# Side-chain replacements in an antibody Fv modelled against streptococcal PcsB

## The starting design

The starting design was an antibody Fv placed against the Streptococcus peptidoglycan hydrolase PcsB, also called secreted antigen GbpB/SagA. The target sequence may represent a single domain of that protein. Nothing was measured in a laboratory: a model predicted every structure, and its scoring of the interface decided every outcome.

Target sequence: MLLNFKLFSQKDTPWAGDWWGDAASWGANAARDGFRTGTTPEVGAIISWNDGALGHVAYVTAVNEEGQIQVLEANYRGQQWVDNFRDWFNPMDTIGEITYIYNN

Starting design: VH: QVQLVQSGAEVKKPGSSVKVSCKASGGTFSRAAIIWVRQAPGQGLEWMGRIFPIIGLANYAQKFQGRVTITADKSTTTAYMELSSLRSEDTAVYYCARGEFDYSGRLLTDWGQGTLVTVSS VL: DIQMTQSPSTLSASVGDRVTITCRASQSINNKLAWYQQKPGKAPKLLIYKASNLQSGVPSRFSGSGSGTEFTLTISSLQPDDFATYYCQQAKYLPRTFGQGTKLEIK

Predicted complex (target, then binder):
Amino acid sequence: MLLNFKLFSQKDTPWAGDWWGDAASWGANAARDGFRTGTTPEVGAIISWNDGALGHVAYVTAVNEEGQIQVLEANYRGQQWVDNFRDWFNPMDTIGEITYIYNN
Amino acid sequence: QVQLVQSGAEVKKPGSSVKVSCKASGGTFSRAAIIWVRQAPGQGLEWMGRIFPIIGLANYAQKFQGRVTITADKSTTTAYMELSSLRSEDTAVYYCARGEFDYSGRLLTDWGQGTLVTVSS
Amino acid sequence: DIQMTQSPSTLSASVGDRVTITCRASQSINNKLAWYQQKPGKAPKLLIYKASNLQSGVPSRFSGSGSGTEFTLTISSLQPDDFATYYCQQAKYLPRTFGQGTKLEIK
Repeated sequence: MLLNFKLFSQKDTPWAGDWWGDAASWGANAARDGFRTGTTPEVGAIISWNDGALGHVAYVTAVNEEGQIQVLEANYRGQQWVDNFRDWFNPMDTIGEITYIYNN
Repeated sequence: QVQLVQSGAEVKKPGSSVKVSCKASGGTFSRAAIIWVRQAPGQGLEWMGRIFPIIGLANYAQKFQGRVTITADKSTTTAYMELSSLRSEDTAVYYCARGEFDYSGRLLTDWGQGTLVTVSS
Repeated sequence: DIQMTQSPSTLSASVGDRVTITCRASQSINNKLAWYQQKPGKAPKLLIYKASNLQSGVPSRFSGSGSGTEFTLTISSLQPDDFATYYCQQAKYLPRTFGQGTKLEIK
């Protein structure tokens, strides 16, 4: 949580620096605050997973033609630093309802 | 091709600071990690830290925590490493290197020419 | 921090020899291991990534193997251009860490 918040507040997304609650709630709370949200991955977007619990967020750094993405994230499998842990992956193969938050 | 050009050699007194620049050309600066590695005379390579310029986040080896600051300026595609409270043991060649996001800077495919920093009284 | 231990520290060999350099990690790094070559006065050059993948432009006489904690770099037939210092680097954990190096010298 704190590392994910710090990641996004240090970014070209200072507009997303306010606390939006648990990571699972970021998509809904960003939409309520007037940010564009959607289901299409975009470089520079915040991806939010709502898994019914605390959820997870990451920063999208790459998208390819196969619908795969790369992200920078923290707390992936307990790892408490920011890294590209997954390389290319298909977000639709992950657990949780996905929302992308775009920089307006 | 990616090219990394570093600032010139420096001679510093103990207790002072040095700031080495690393200008990147070619490739996409915002899609890379910039890594700093040093090598004391006759010694091996030592990883100092990394920055992701796209988000401005830096990580440092614990040995340098509190003395090193790594920054990036996307508009000039230049990274900087500043090392403070210099000691004679900090005499080394300082390299910047570029890693692709695909590997979080794991692959140091492009290296700067190195910057010799000499710390002597 | 992950310790990376190379052996031998120095290796003397002749042109045409097959040489093997080993690298041991203090805990598993899966396949997140790279090999670099460095000649005097020059920056390091990436040879091998993900333990066994040959970087573009690197001669096929270089190969890498291993996973977990034990890794090797092999040069199948040593050439004059291969006399240099070789470093392994783990890339799974922060901070990234290098082995202490293996100096490959002409016999």

Numbering ran sequentially along each chain, without an antibody scheme. Antibody residues carry the label VH or VL, and unlabelled residues belong to the target.

The Fv sat across a patch of target strands and a neighboring loop. CDR-H2 covered a largely nonpolar surface, with VH Phe52 on Leu72, VH Ile54 on Tyr59, VH Leu57 on Val82 and VH Ile55 on the helical residue Leu7.

Contacts along the loop were mostly polar. VH Arg50 and VL Arg96 formed salt bridges with Asp83, and VH Ser104 hydrogen-bonded to it while resting against Asn84. VH Arg50 and VH Arg106 hydrogen-bonded to the backbones of Val82 and Asn84, respectively, and VL Leu94 lay against Trp81.

Each candidate was built from, and compared with, the best design so far, called the reference.

## Candidate 1: VL lysine 32 to asparagine and VL leucine 94 to serine

These replacements left the modelled interaction about the same and were not kept. Neither lysine nor asparagine at VL 32 made steady contact with the target. VL Ser94 still touched Trp81, while VH Trp47 and VH Asn59 also closed onto that ring and VH Phe52 met Asp83. These additions may have offset the smaller side chain.

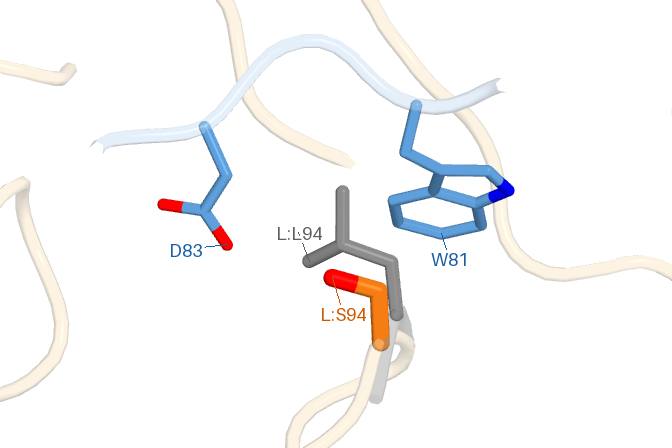
VL leucine 94 to serine is shown near Trp81 and Asp83, with the old side chain in gray, the new one in orange and target residues in blue. In every panel, a dashed line is a polar contact in that particular model; only those that persist from model to model count as bonds in the text.

## Candidate 2: VH isoleucine 55 to threonine and VH asparagine 59 to methionine

The pair brought a large predicted loss and was discarded. In the reference, VH Ile55 rested on Leu7 and VH Asn59 only grazed Val82. The candidate could not be placed reliably, so its contacts were unknown. A smaller, more polar residue at VH 55 may have weakened the nonpolar patch, but the methionine could also have been responsible.

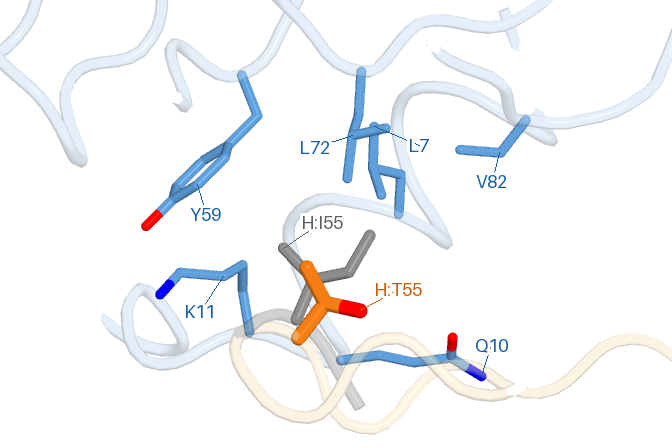
VH isoleucine 55 to threonine is laid onto the earlier design's pose, near Leu7, Tyr59, Leu72 and Val82.

## Candidate 3: VH leucine 57 to isoleucine and VL leucine 94 to methionine

This candidate was superior by the score and became the reference. VH Ile57 kept the leucine's contact with Val82 and also reached Leu7, while VL Met94 stayed on Trp81. In CDR-H3, VH Asp102 gained contact with Gln70 and a hydrogen bond from its backbone to Asn84. Both replacements changed shape while preserving nonpolar character, which may have improved the fit, although neither could be credited separately.

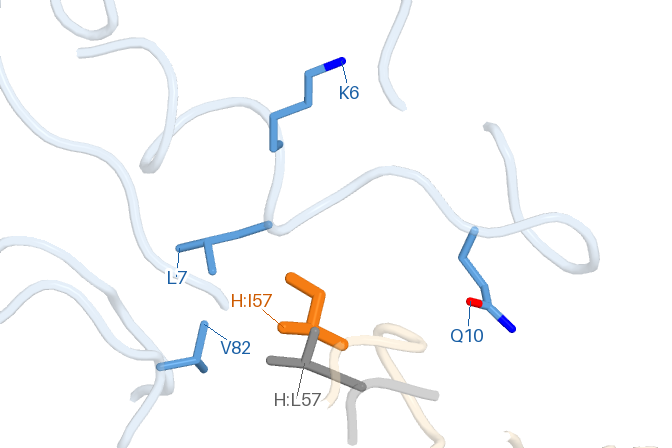
VH leucine 57 to isoleucine is shown with Lys6, Leu7, Gln10 and Val82.

## Candidate 4: VH phenylalanine 52 to tyrosine and VL tyrosine 93 to isoleucine

The calculation disfavored this combination, and the reference stood. VH Tyr52 retained the ring contacts with Leu72 and Val82 and added a hydrogen bond to Asp83. VL Ile93 settled against Trp81, which the tyrosine had only brushed. However, VH Asp102 lost its contacts with Gln70 and Asn84, so the local additions may have come at the expense of CDR-H3.

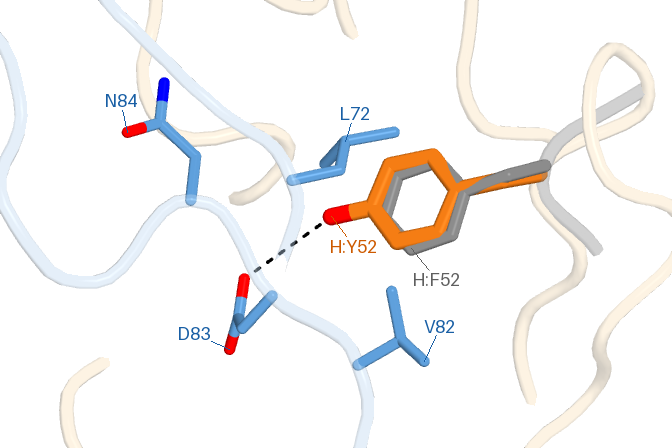
VH phenylalanine 52 to tyrosine is shown with Leu72, Val82, Asp83 and Asn84.

## Candidate 5: VH phenylalanine 101 to isoleucine and VH tyrosine 103 to phenylalanine

The modelled interaction got stronger, and both replacements were carried forward. VH Phe101 had only skimmed Gln70 and Asn84, whereas the isoleucine fitted against Thr61 and Asn84 and hydrogen-bonded to the latter through its backbone. VH Phe103 made no steady contact, giving up the tyrosine's marginal one with Asn84.

Elsewhere, VH Ile55 reached Leu72, VH Asp102 left Gln70, and VH Arg106 lost its bond to the Asn84 backbone. The more compact isoleucine plausibly let CDR-H3 sit closer, though a contribution from VH 103 could not be excluded.

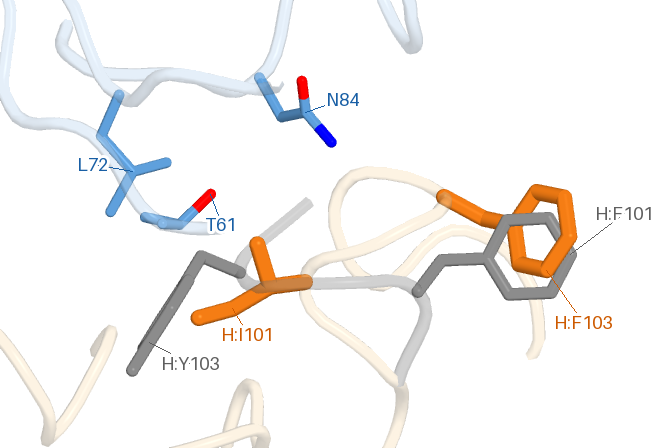
VH phenylalanine 101 to isoleucine and VH tyrosine 103 to phenylalanine are shown with Thr61, Leu72 and Asn84.

## Candidate 6: VH isoleucine 101 to glutamine

Glutamine was inferior by the score, so isoleucine stayed. The contacts of VH 101 with Thr61 and Asn84 disappeared, and the pose shifted. VH Ser104 lost a hydrogen bond to the Asn84 backbone as VH Arg106 regained one, and new contacts of VH Ile55 with Leu7 and VH Phe103 with Thr61 did not compensate. A flexible, polar side chain apparently seated this loop less well than a compact, nonpolar one.

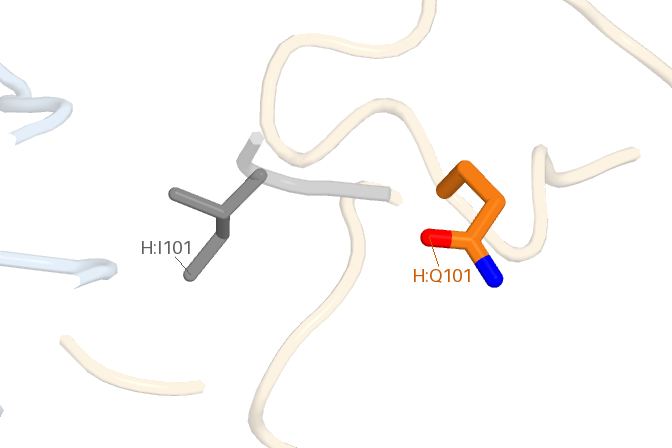
VH isoleucine 101 to glutamine is shown with the old binder laid onto the new pose and no target residue close enough to draw.

## Candidate 7: VH isoleucine 54 to tryptophan

This replacement produced a predicted loss and was dropped. Tryptophan still lay on Tyr59, but the Fv moved. VH Arg50 lost its salt bridge with Asp83, VH Ile55 left Leu72, and VH Ile57 left Val82, although VH Ser104 and VH Arg106 gained contacts on the target loop. The bulky indole probably displaced its CDR-H2 neighbors.

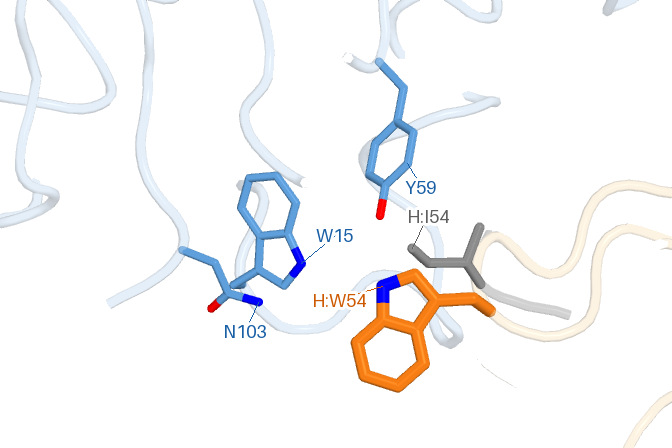
VH isoleucine 54 to tryptophan is shown near Trp15, Tyr59 and Asn103, with the old binder laid onto the new pose.

## Candidate 8: VH isoleucine 54 to threonine

Threonine scored about level with the reference, which was retained. Like isoleucine, it contacted Tyr59. VH Ile55 left Leu72 and VH Ile101 lost its backbone hydrogen bond, while VH Ser104 met Asp83 and VH Arg106 engaged Asp83 and Asn84. Together with the tryptophan result, this suggested that modest size mattered more at VH 54 than strong hydrophobicity.

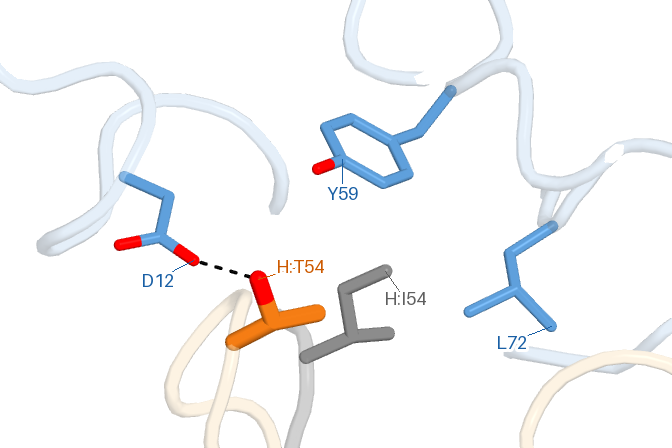
VH isoleucine 54 to threonine is shown with Asp12, Tyr59 and Leu72.

## Candidate 9: VH arginine 31 to glutamine and VH aspartate 102 to arginine

With these replacements the modelled interaction got weaker, and neither was kept. VH Arg31 had hydrogen-bonded to the Thr61 backbone, but the shorter glutamine only grazed Val43 and Thr61. VH Asp102 had made glancing contact with Gln70, Asn84 and Asp87. Arginine there formed a backbone hydrogen bond to Asn84 as VH Ile101 lost its own. Either the missing bond to Thr61 or the charge reversal in CDR-H3 could have caused the decline.

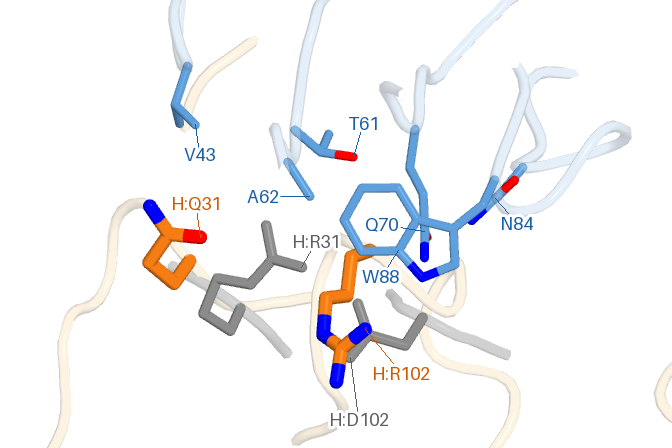
VH aspartate 102 to arginine and VH arginine 31 to glutamine are shown with target residues including Val43, Thr61, Gln70 and Asn84.

## Candidate 10: VL arginine 96 to phenylalanine

Phenylalanine gave a predicted gain and entered the reference. VL 96 exchanged its salt bridge with Asp83 for packing against Trp81. VH Arg106 took up a salt bridge with Asp83, while VH Ser104 lost its hydrogen bonds to Asp83 and Asn84. VH Asn59 also met Trp81 and hydrogen-bonded to the Val82 backbone. The likely advantage was that the target's indole gained an aromatic neighbor while its aspartate still had positive partners.

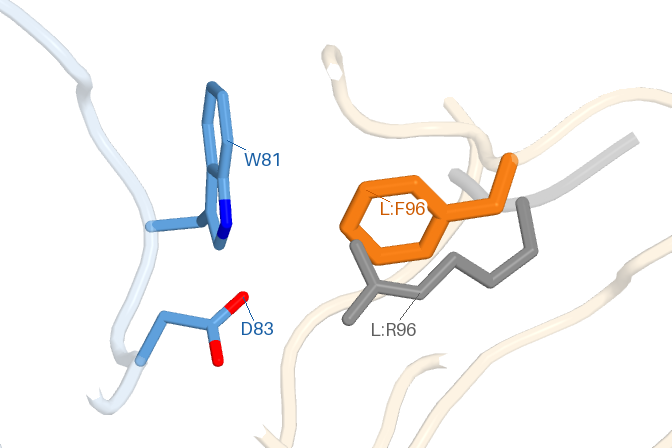
VL arginine 96 to phenylalanine is shown with Trp81 and Asp83.

## Candidate 11: VH asparagine 59 to glycine and VH phenylalanine 103 to arginine

The calculation was essentially indifferent to this pair, leaving the reference in place. Glycine gave up the asparagine's contacts with Trp81 and Val82, and VL Phe96 also came away from Trp81. Neither residue at VH 103 steadily touched the target. The contacts did not explain why these losses cost so little.

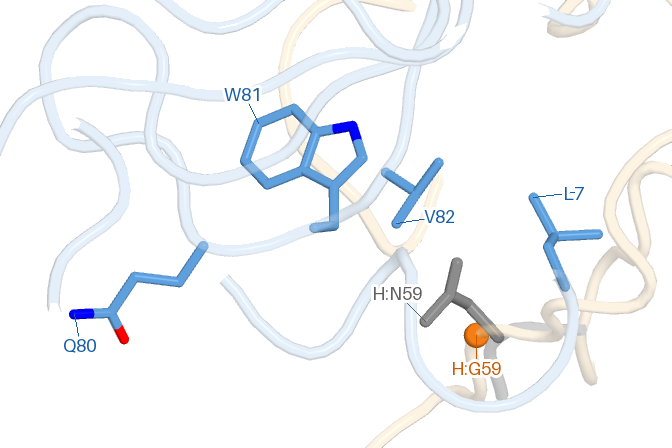
VH asparagine 59 to glycine is shown with Leu7, Gln80, Trp81 and Val82.

## Candidate 12: VH isoleucine 55 to serine and VL tyrosine 93 to histidine

This candidate was far inferior by the score and was rejected. In the reference, VH Ile55 lay on Tyr59 and Leu72, and VL Tyr93 on Trp81. No trustworthy arrangement of the new complex emerged. As in candidate 2, a small polar residue at VH 55 accompanied a large predicted loss. That pointed to a need for nonpolar bulk there, although neither candidate isolated the position.

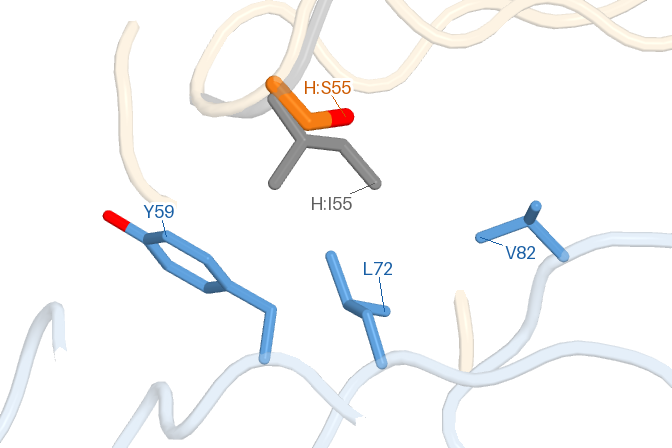
VH isoleucine 55 to serine is laid onto the earlier design's pose, beside Tyr59, Leu72 and Val82.

## Candidate 13: VH asparagine 59 to glycine

On its own, glycine brought no appreciable predicted change and was not adopted. The contacts of VH 59 with Trp81 and Val82 vanished again, as did that of VL Phe96 with Trp81. The asparagine therefore seemed dispensable despite its hydrogen bond, and the arginine in candidate 11 had probably been neutral too.

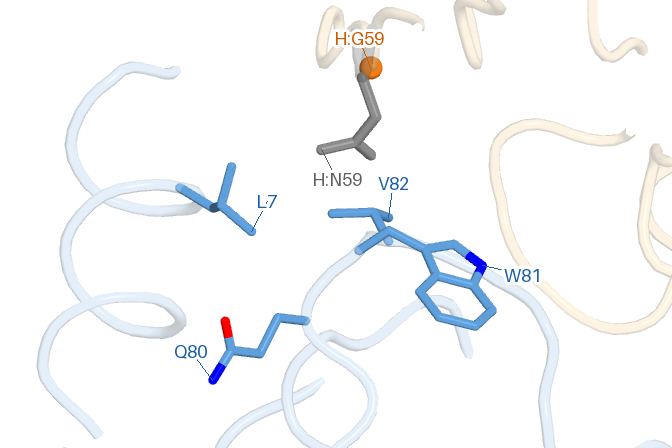
The single replacement VH asparagine 59 to glycine is shown beside Leu7, Gln80, Trp81 and Val82.

## Candidate 14: VH phenylalanine 52 to tyrosine

The modelled interaction held steady, and phenylalanine was kept. Tyrosine preserved the packing against Leu72, Val82 and Asp83 and added a hydrogen bond to Asp83. That bond may only have repaid the cost of removing water from the hydroxyl. The result cast suspicion on VL Ile93 in candidate 4, though the reference had changed since then.

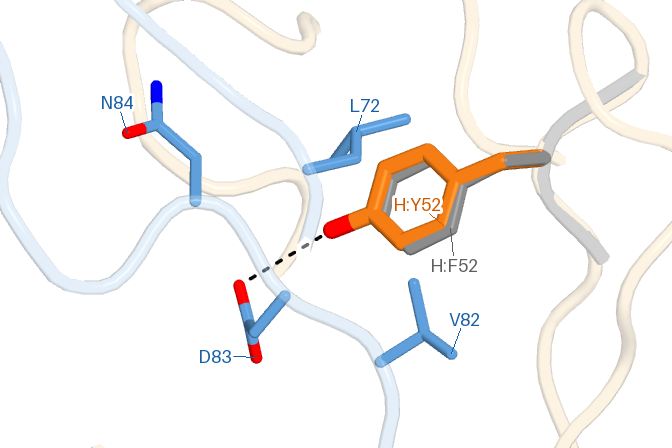
The single replacement VH phenylalanine 52 to tyrosine is shown beside Leu72, Val82, Asp83 and Asn84.

## Candidate 15: VL phenylalanine 96 to leucine

Leucine was strongly disfavored by the calculation and was discarded. It made no steady target contact, and VL Tyr93 also left Trp81. New contacts of VH Trp47 with Trp81, VH Asp102 with Asn84 and VH Ser104 with Asp83 did not make up the difference.

Leucine apparently offered neither the reach of the aromatic ring nor the charge of the original arginine. Yet VL Phe96 had left Trp81 without penalty in candidates 11 and 13, so that contact alone could not explain the size of the loss.

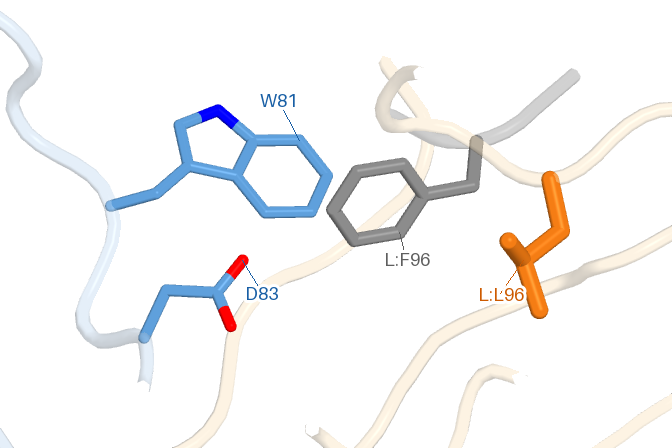
VL phenylalanine 96 to leucine is shown with Trp81 and Asp83.

## Candidate 16: VH glycine 56 to glutamine

This replacement was roughly neutral by the score and was not carried forward. Neither residue made lasting contact with the target, suggesting that the position had room for a side chain but little use for this one.

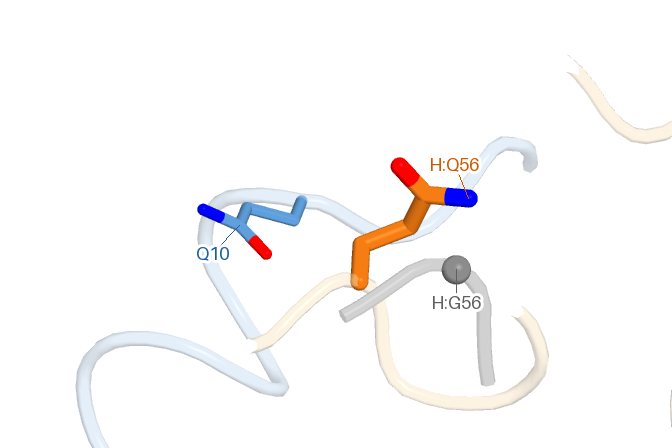
VH glycine 56 to glutamine is shown near Gln10.

## The final design

Candidate 10 was the best design overall, with a large predicted gain over the start and a moderately confident modelled interface. In VH it carried leucine 57 to isoleucine, phenylalanine 101 to isoleucine and tyrosine 103 to phenylalanine. In VL it carried leucine 94 to methionine and arginine 96 to phenylalanine.

Final design: VH: QVQLVQSGAEVKKPGSSVKVSCKASGGTFSRAAIIWVRQAPGQGLEWMGRIFPIIGIANYAQKFQGRVTITADKSTTTAYMELSSLRSEDTAVYYCARGEIDFSGRLLTDWGQGTLVTVSS VL: DIQMTQSPSTLSASVGDRVTITCRASQSINNKLAWYQQKPGKAPKLLIYKASNLQSGVPSRFSGSGSGTEFTLTISSLQPDDFATYYCQQAKYMPFTFGQGTKLEIK

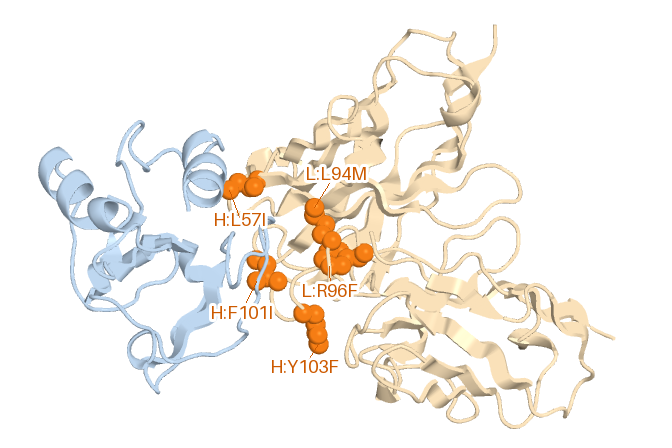
The whole final complex is shown with the target in pale blue, the binder in pale orange and the side chains that differ from the start as orange spheres.

## What the predictions favored against this target

The predictions favored a nonpolar CDR-H2 face over Tyr59, Leu72 and Val82, with an aromatic ring at VH 52, a modestly sized residue at VH 54 and isoleucines at VH 55 and VH 57. Around Trp81 they favored VL Tyr93, VL Met94 and, most clearly, VL Phe96. Beside Thr61 and Asn84, the preferred residue at VH 101 was compact and nonpolar.

Arginines supplied much of the polar contact in the best model. VH Arg50 and VH Arg106 paired with Asp83, while VH Arg31 and VH Arg50 hydrogen-bonded to the target backbone. VH 56, VH 59 and VH 103 appeared more tolerant of change.

The calculation argued against tryptophan at VH 54, glutamine at VH 101 and leucine at VL 96. Paired replacements also warned, less conclusively, against small polar residues at VH 55, replacing VL Tyr93, and removing VH Arg31 while reversing the charge at VH 102. An added hydrogen bond did not ensure a predicted gain, and the favored designs combined well-fitted nonpolar side chains with positive partners for Asp83.